The target is Peptidase C39 domain-containing protein.

Target sequence: MKNPQTRALMIGKYGCLAMCYLYCMGIIPESEGEMIKHISTAMDKGLLDEECTVLNASALLHFFTGKNWHVEKKEIKDISRIKGPTPVRYVYFDEKGKEHGHWVVVEDGKIVFNSISNSVCVKIGKPASARIITLYK

Starting minibinder: GDDGDDDDDERGSSAADADAEAFFAQLLFLASFAYPFMTPEERRLFERYARTDPARARRLYRRVLARYRRRQQQ

This is the structural model for those sequences.
Amino acid sequence: MKNPQTRALMIGKYGCLAMCYLYCMGIIPESEGEMIKHISTAMDKGLLDEECTVLNASALLHFFTGKNWHVEKKEIKDISRIKGPTPVRYVYFDEKGKEHGHWVVVEDGKIVFNSISNSVCVKIGKPASARIITLYK
Amino acid sequence: GDDGDDDDDERGSSAADADAEAFFAQLLFLASFAYPFMTPEERRLFERYARTDPARARRLYRRVLARYRRRQQQ
């Protein structure tokens, strides 16, 4: 098992997409400890790497809910047609041309979950990618 | 489906004071689950408390959740 304090730090730094998936599954943690436990256990199972990269989105959602989900990557230009809760990556490019991204959840065309409330990506960036979640089987 | 997958895990958080900022960010992540249930005043207070008085931030979060859950049971 990895050092719990190091994992908590990495989740705080890089966990925005993993948190979006947790939110999309309707899970409201009782505490930061419970929140961290969800993500840390997913790391133990190899569903996330040590920097919170989502290695297998469908398997992660199955771990969260026990249900079989399909996750499709889709490029998007706006959020107006998104109905159900959907992770969306906002992107901007700085003056040096470096890409910066941040994940939020969009529902009914509106941002309903933003794990970093003052994200520059949301303020001056544009939506670029979505992870479309559908239940099957 | 990994077709066309790019690595979108760009690290958006500042690392200016990694330990303190990461714990602060954890509390802000937590609050985001309850932001729709918080008043604007509660959101401001939580963001302030998350850095300066985490125990108060946690109590505020639990109070907001308790209020939300009571409404769901009605």

All structures and binding outcomes here are computed predictions, untested by experiment.

## Variant 1

Q: Should I expect Phe37 to Leu and Arg58 to His to leave binding intact, or change it?

A: Change it, much for the worse, the prediction says. In the starting design, binder Phe37 rests against target Ile28, and binder Arg58 forms a salt bridge with target Glu32. The variant has no reliable placement on the target. A shorter, mostly neutral histidine may fail to hold that bridge, though either mutation could be responsible. The starting design remains the running best.

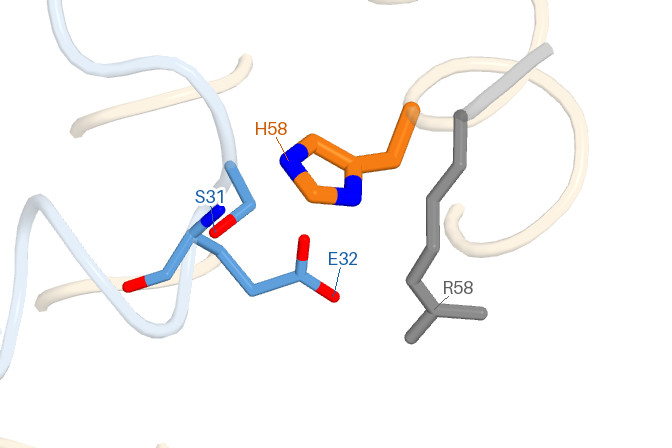
Arg58 to His overlaid on the earlier pose, with the old side chain gray, the new one orange, and target Ser31 and Glu32 blue. In every panel, a dashed line is a polar contact in that particular model; the text follows the consensus of the predictions, so the two can differ.

## Variant 2

Q: Is Glu10 to Asp with Ser32 to Thr an upgrade or a downgrade for binding?

A: A large predicted downgrade, with no dependable pose, so both are dropped. Binder Glu10, in a loop, has no steady partner, while Ser32 in helix 1 touches target Phe113 and hydrogen-bonds to the backbone of target Asn114. Threonine's extra methyl may crowd that spot.

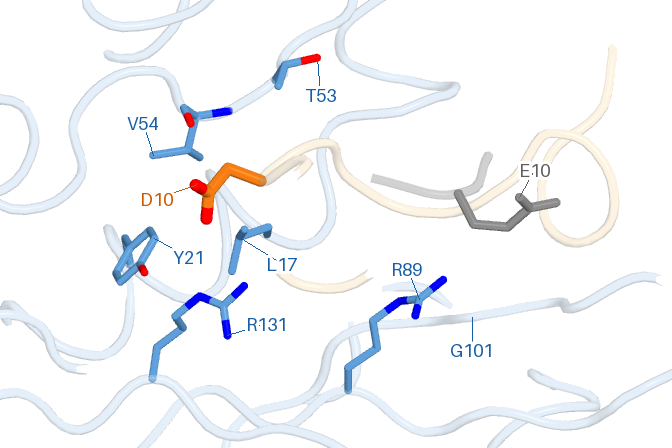
Glu10 to Asp overlaid on the earlier pose, with target Leu17, Val54 and Arg131.

## Variant 3

Q: What do Phe23 to Leu and Leu28 to Ser do to complex formation?

A: It is predicted to be strongly disfavored, and neither is kept. In binder helix 1, Phe23 lies against target Leu9 and Leu28 grazes target Ser115. The variant cannot be placed with confidence, perhaps because both replacements remove nonpolar surface.

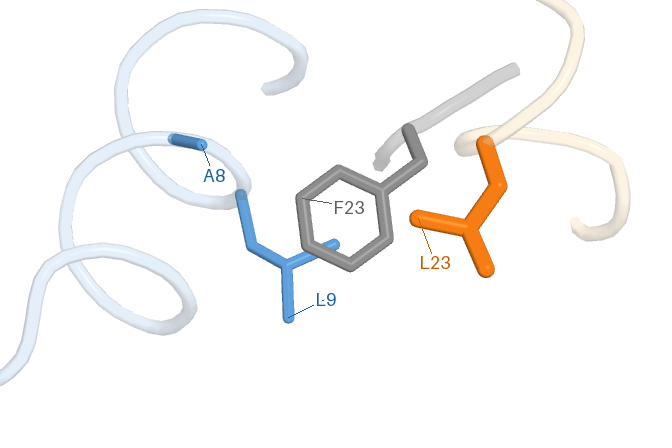
Phe23 to Leu, with target Ala8 and Leu9.

## Variant 4

Q: If built, would a variant with Ala25 to Asp and Glu47 to Met beat the running best?

A: Probably not; it is predicted to fall far short and is set aside. Neither binder Ala25 in helix 1 nor Glu47 in helix 2 touches the target consistently here, and the variant's pose is uncertain, so the contacts do not explain the loss.

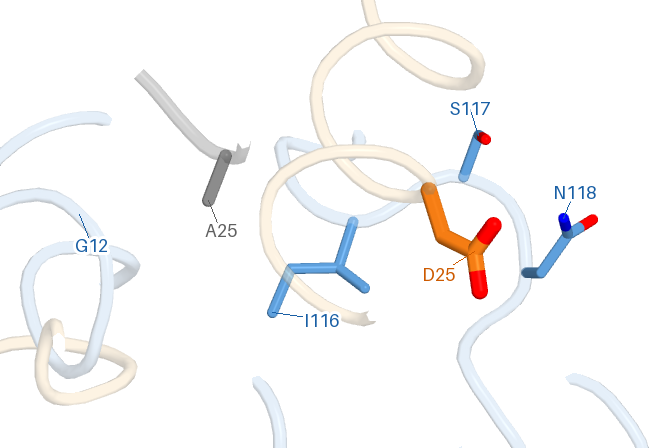
Ala25 to Asp overlaid on the earlier pose, with target Gly12 and Ile116.

## Variant 5

Q: What do Asp9 to Glu and Asp19 to Trp do to binding?

A: They severely impair predicted binding and are discarded. Binder Asp9 in the loop and Asp19 in helix 1 lack stable target contacts, leaving it unclear why no convincing complex emerges.

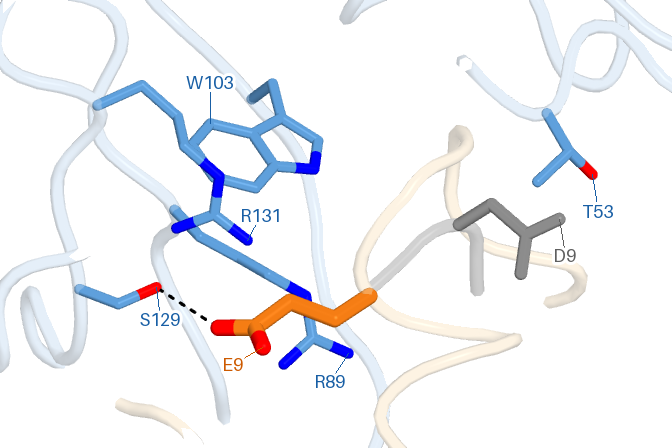
Asp9 to Glu, with target Arg89 and Arg131.

## Variant 6

Q: Should I expect Phe29 to Ala and Ser32 to Ala to leave binding intact, or change it?

A: Change it, for the better, according to the prediction. In binder helix 1, Ala29 keeps the ring's contacts with target Met19, Met35 and Ser115 but loses Gly12. Binder Ala32 stays against target Phe113 while giving up the hydrogen bond to target Asn114.

Elsewhere, binder Asp9 gains contact with target Arg89 and a salt bridge to target Arg131, and binder Ser14 gains a backbone hydrogen bond with target Gly101. Small, helix-favoring alanines may seat the helix more comfortably, though neither can be credited alone. Both enter the new running best.

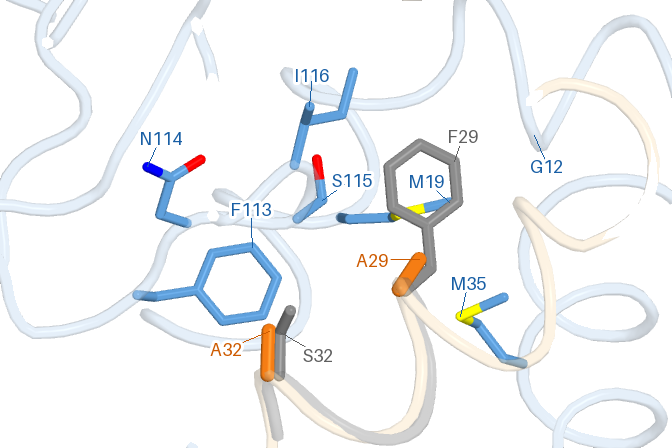
Phe29 to Ala and Ser32 to Ala, with target Met19, Met35, Phe113 and Ser115.

## Variant 7

Q: Is Leu27 to Tyr with Tyr68 to Arg an upgrade or a downgrade?

A: A steep downgrade in computed binding, so neither stays. Binder position 27 still meets target Glu32, and position 68 still brushes target Ile28. Binder Asp9 and Ala22 gain contacts with target Lys73 and Lys13, respectively. However, binder Gln26 loses its hydrogen bond to the backbone of target Ala8, and binder Leu30 leaves target Pro29. The bulkier tyrosine may disturb its neighbors in helix 1.

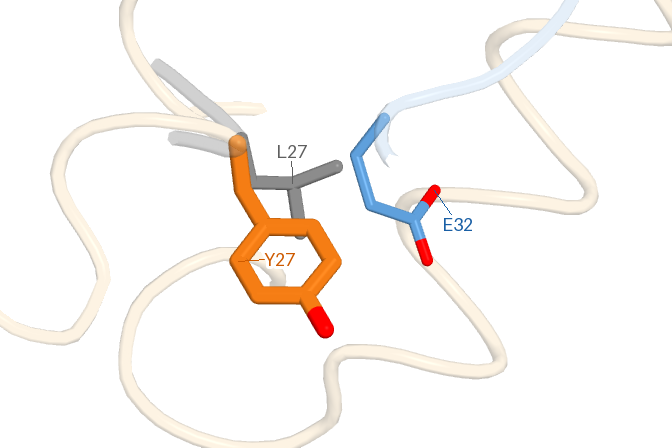
Leu27 to Tyr, with target Glu32.

## Variant 8

Q: How would Asp3 to Trp and Glu47 to His affect complex formation?

A: It is predicted to be heavily disfavored, with no trustworthy pose, and the running best stands. Binder Asp3 has no regular partner, but Glu47 in the running best hydrogen-bonds to target Ser117. Histidine may not reproduce that bond, although the tryptophan could also contribute.

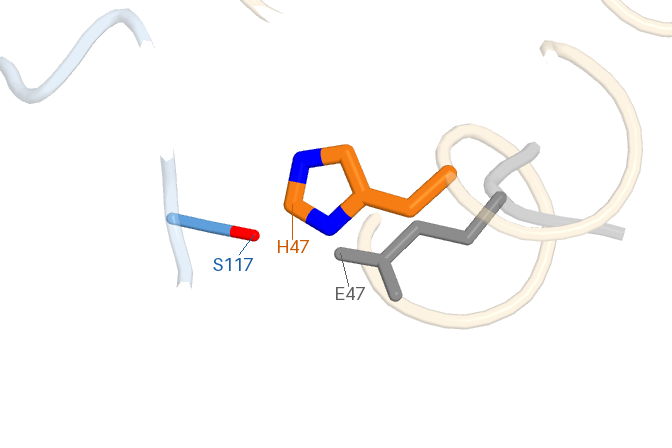
Glu47 to His overlaid on the earlier pose, with target Ser117.

## Variant 9

Q: Would a variant with Glu21 to Tyr and Pro36 to Gln bind better than the running best?

A: Probably not; it is expected to trail badly and is dropped. In binder helix 1, Glu21 makes no lasting contact and Pro36 only skims target Tyr23 and Val112. These sparse contacts do not explain why the variant lacks a reliable pose.

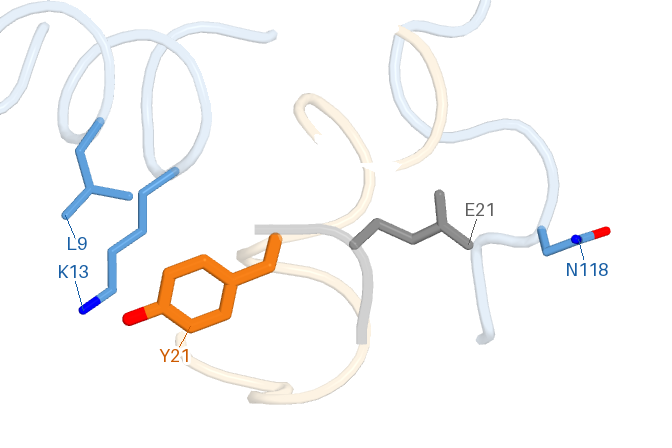
Glu21 to Tyr, with target Leu9, Lys13 and Asn118.

## Variant 10

Q: What do Asp6 to Arg and Ala22 to Gly do to binding?

A: They leave predicted binding about unchanged and are not adopted. Binder position 6 has no steady partner either way, and position 22 keeps its light touch on target Leu9. Binder Arg11 loses its salt bridge to target Glu51, suggesting that this loop contact is dispensable.

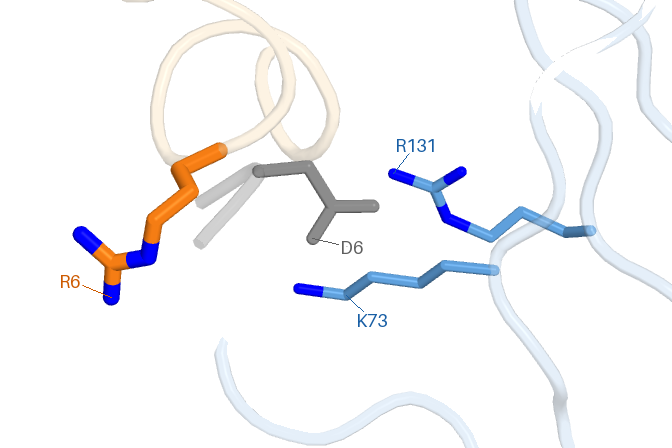
Asp6 to Arg, with target Lys73 and Arg131.

## Variant 11

Q: Should Gly12 to Ala and Ala32 to Arg leave binding intact, or change it?

A: Change it, greatly for the worse in the prediction, so both are rejected. Binder position 12 trades a backbone hydrogen bond with target Tyr14 for packing against Tyr14, Gly15 and Cys16. Binder Arg32 keeps target Phe113, reaches target Asn114 and Ser115, and hydrogen-bonds to target Ser117.

Meanwhile, binder Asp9 exchanges contact with target Arg89 for a bridge to Lys73, and binder Leu65 loses target Ile28. Accommodating the long arginine may cost more than its new contacts return, though the loop mutation could share the blame.

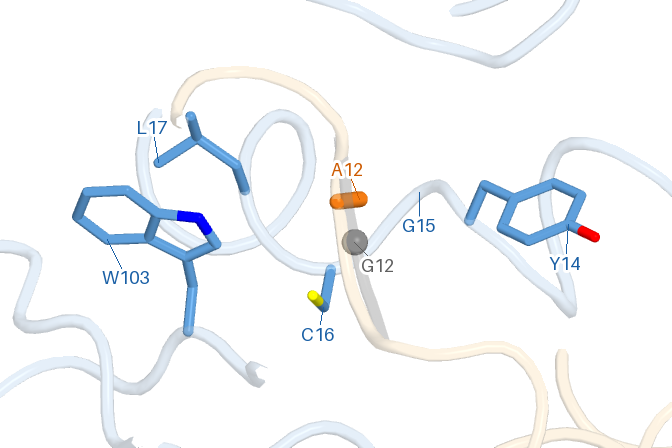
Gly12 to Ala, with target Tyr14, Gly15 and Cys16.

## Variant 12

Q: Is Ala18 to Glu with Leu65 to His an upgrade or a downgrade?

A: A major predicted downgrade, and neither is retained. Binder Ala18 scarcely reaches target Lys13, whereas Leu65 in helix 3 sits against target Ile28 and Glu30. The variant's placement is uncertain, but polar histidine plausibly suits that isoleucine less well than leucine does.

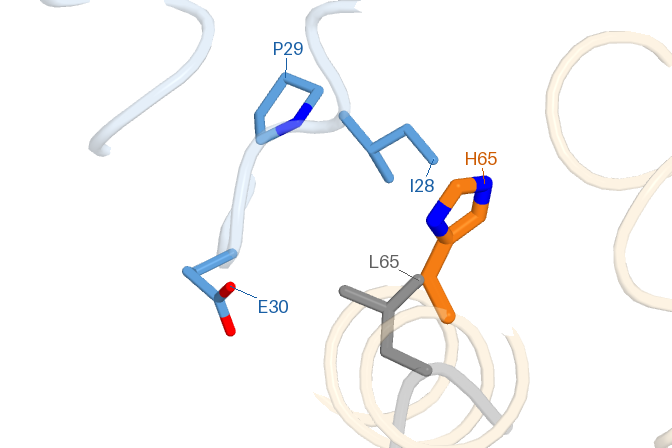
Leu65 to His overlaid on the earlier pose, with target Ile28, Pro29 and Glu30.

## Variant 13

Q: What do Glu10 to Gln and Ala16 to Pro mean for complex formation?

A: It is predicted to be roughly unaffected, so the running best stays. Binder Glu10 contacts target Leu17 and Val54 and forms a salt bridge with target Arg131. Neutral Gln10 still touches that arginine and makes a backbone hydrogen bond with the valine. Binder Pro16 rests on target His100, which alanine only grazes. Binder Asp9 gains a bridge to target Lys73, and binder Ser14 a hydrogen bond to target His100. Gains and losses may cancel, or this region may matter little.

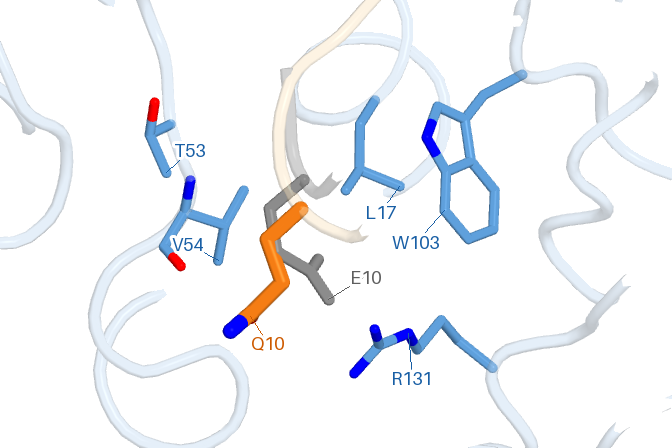
Glu10 to Gln, with target Leu17, Val54 and Arg131.

## Variant 14

Q: If built, would Ala32 to His with Phe33 to Ile beat the running best?

A: Probably not; predicted binding is far weaker, with no credible pose, and both are dropped. Binder Ala32 meets target Phe113, while binder Phe33 nestles among target Met19, Leu22, Tyr23, Ile28, Pro29, Met35 and Phe113. Isoleucine may underfill this hydrophobic pocket, and histidine may crowd its edge.

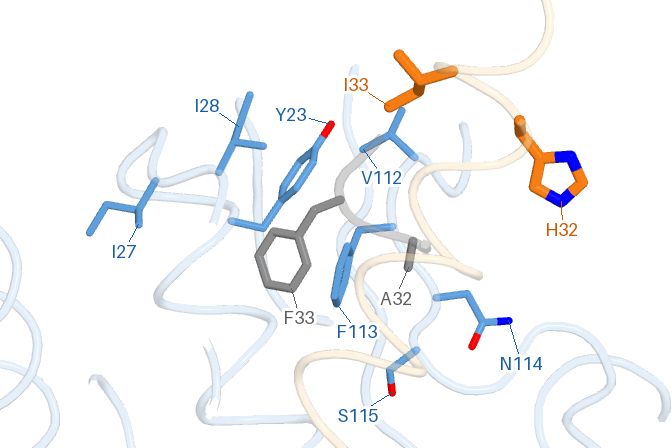
Ala32 to His and Phe33 to Ile overlaid on the earlier pose, with target Tyr23, Ile28 and Phe113.

## Variant 15

Q: What do Gln26 to Glu and Phe33 to Ala do to binding?

A: They sharply impair modeled binding and are not kept. Binder Gln26 touches target Ala8, Glu32 and Ile36, hydrogen-bonding to the Ala8 backbone. No reliable pose emerges, but glutamate could repel target Glu32, and alanine would presumably leave the phenylalanine's pocket largely empty.

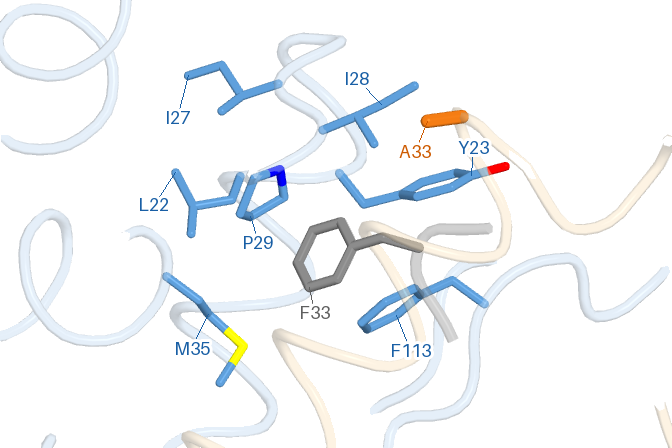
Phe33 to Ala overlaid on the earlier pose, with target Leu22, Tyr23, Met35 and Phe113.

## Variant 16

Q: Should I expect Ala25 to Gln and Gln26 to Leu to leave binding intact, or change it?

A: Change it, for the better, the prediction says, and both are carried forward. Binder Ala25 sits against target Gly12, whereas Gln25 only brushes target Gly12, Ser115 and Ile116. Binder Leu26 gives up glutamine's hydrogen bond and its contact with target Glu32, packing against target Ala8, Ile11, Gly12 and Ile36. Leucine plausibly suits this nonpolar patch, though its effect is not isolated. The gain comes despite binder Asp9 losing target Arg89 and Arg131, and binder Ser14 losing target Gly101.

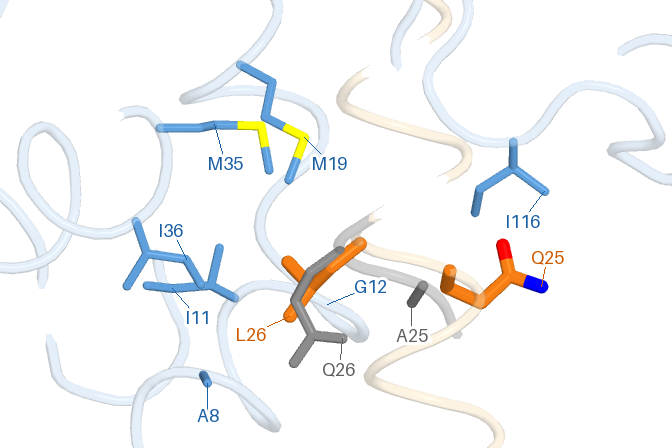
Ala25 to Gln and Gln26 to Leu, with target Ala8, Ile11, Gly12 and Ile36.

## The overall best

Variant 16 is the overall best, carrying Ala25 to Gln, Gln26 to Leu, Phe29 to Ala and Ser32 to Ala. It is predicted to bind far better than the start, with a confidently modeled interface.

Final sequence: GDDGDDDDDERGSSAADADAEAFFQLLLALAAFAYPFMTPEERRLFERYARTDPARARRLYRRVLARYRRRQQQ

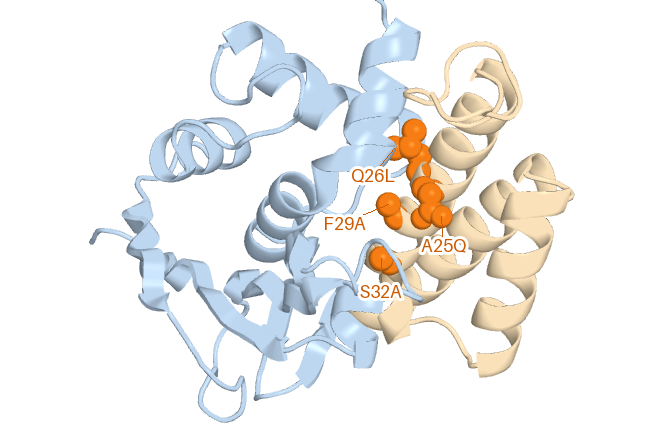
The final complex, with the target pale blue, the binder pale orange and the mutated side chains as orange spheres.

## What this target wants

The predictions favor a largely nonpolar face on binder helix 1: aromatic Phe33 in the hydrophobic pocket, Leu26 against target Ile11 and Ile36, and small alanines at 29 and 32. Binder Phe23, Leu27, Leu30 and Phe37 extend that face. From helix 3, Leu65 covers target Ile28, Tyr61 hydrogen-bonds to the backbone of target Pro29, and positively charged Arg58 and Arg69 pair with target Glu32 and Glu30, respectively. Contacts from the binder's opening loop appear more expendable.

The predictions argue against shrinking binder Phe33, enlarging position 32, placing an acid at 26, or replacing Arg58 or Leu65 with histidine. Every variant pairs two mutations, so each single-position lesson remains an inference.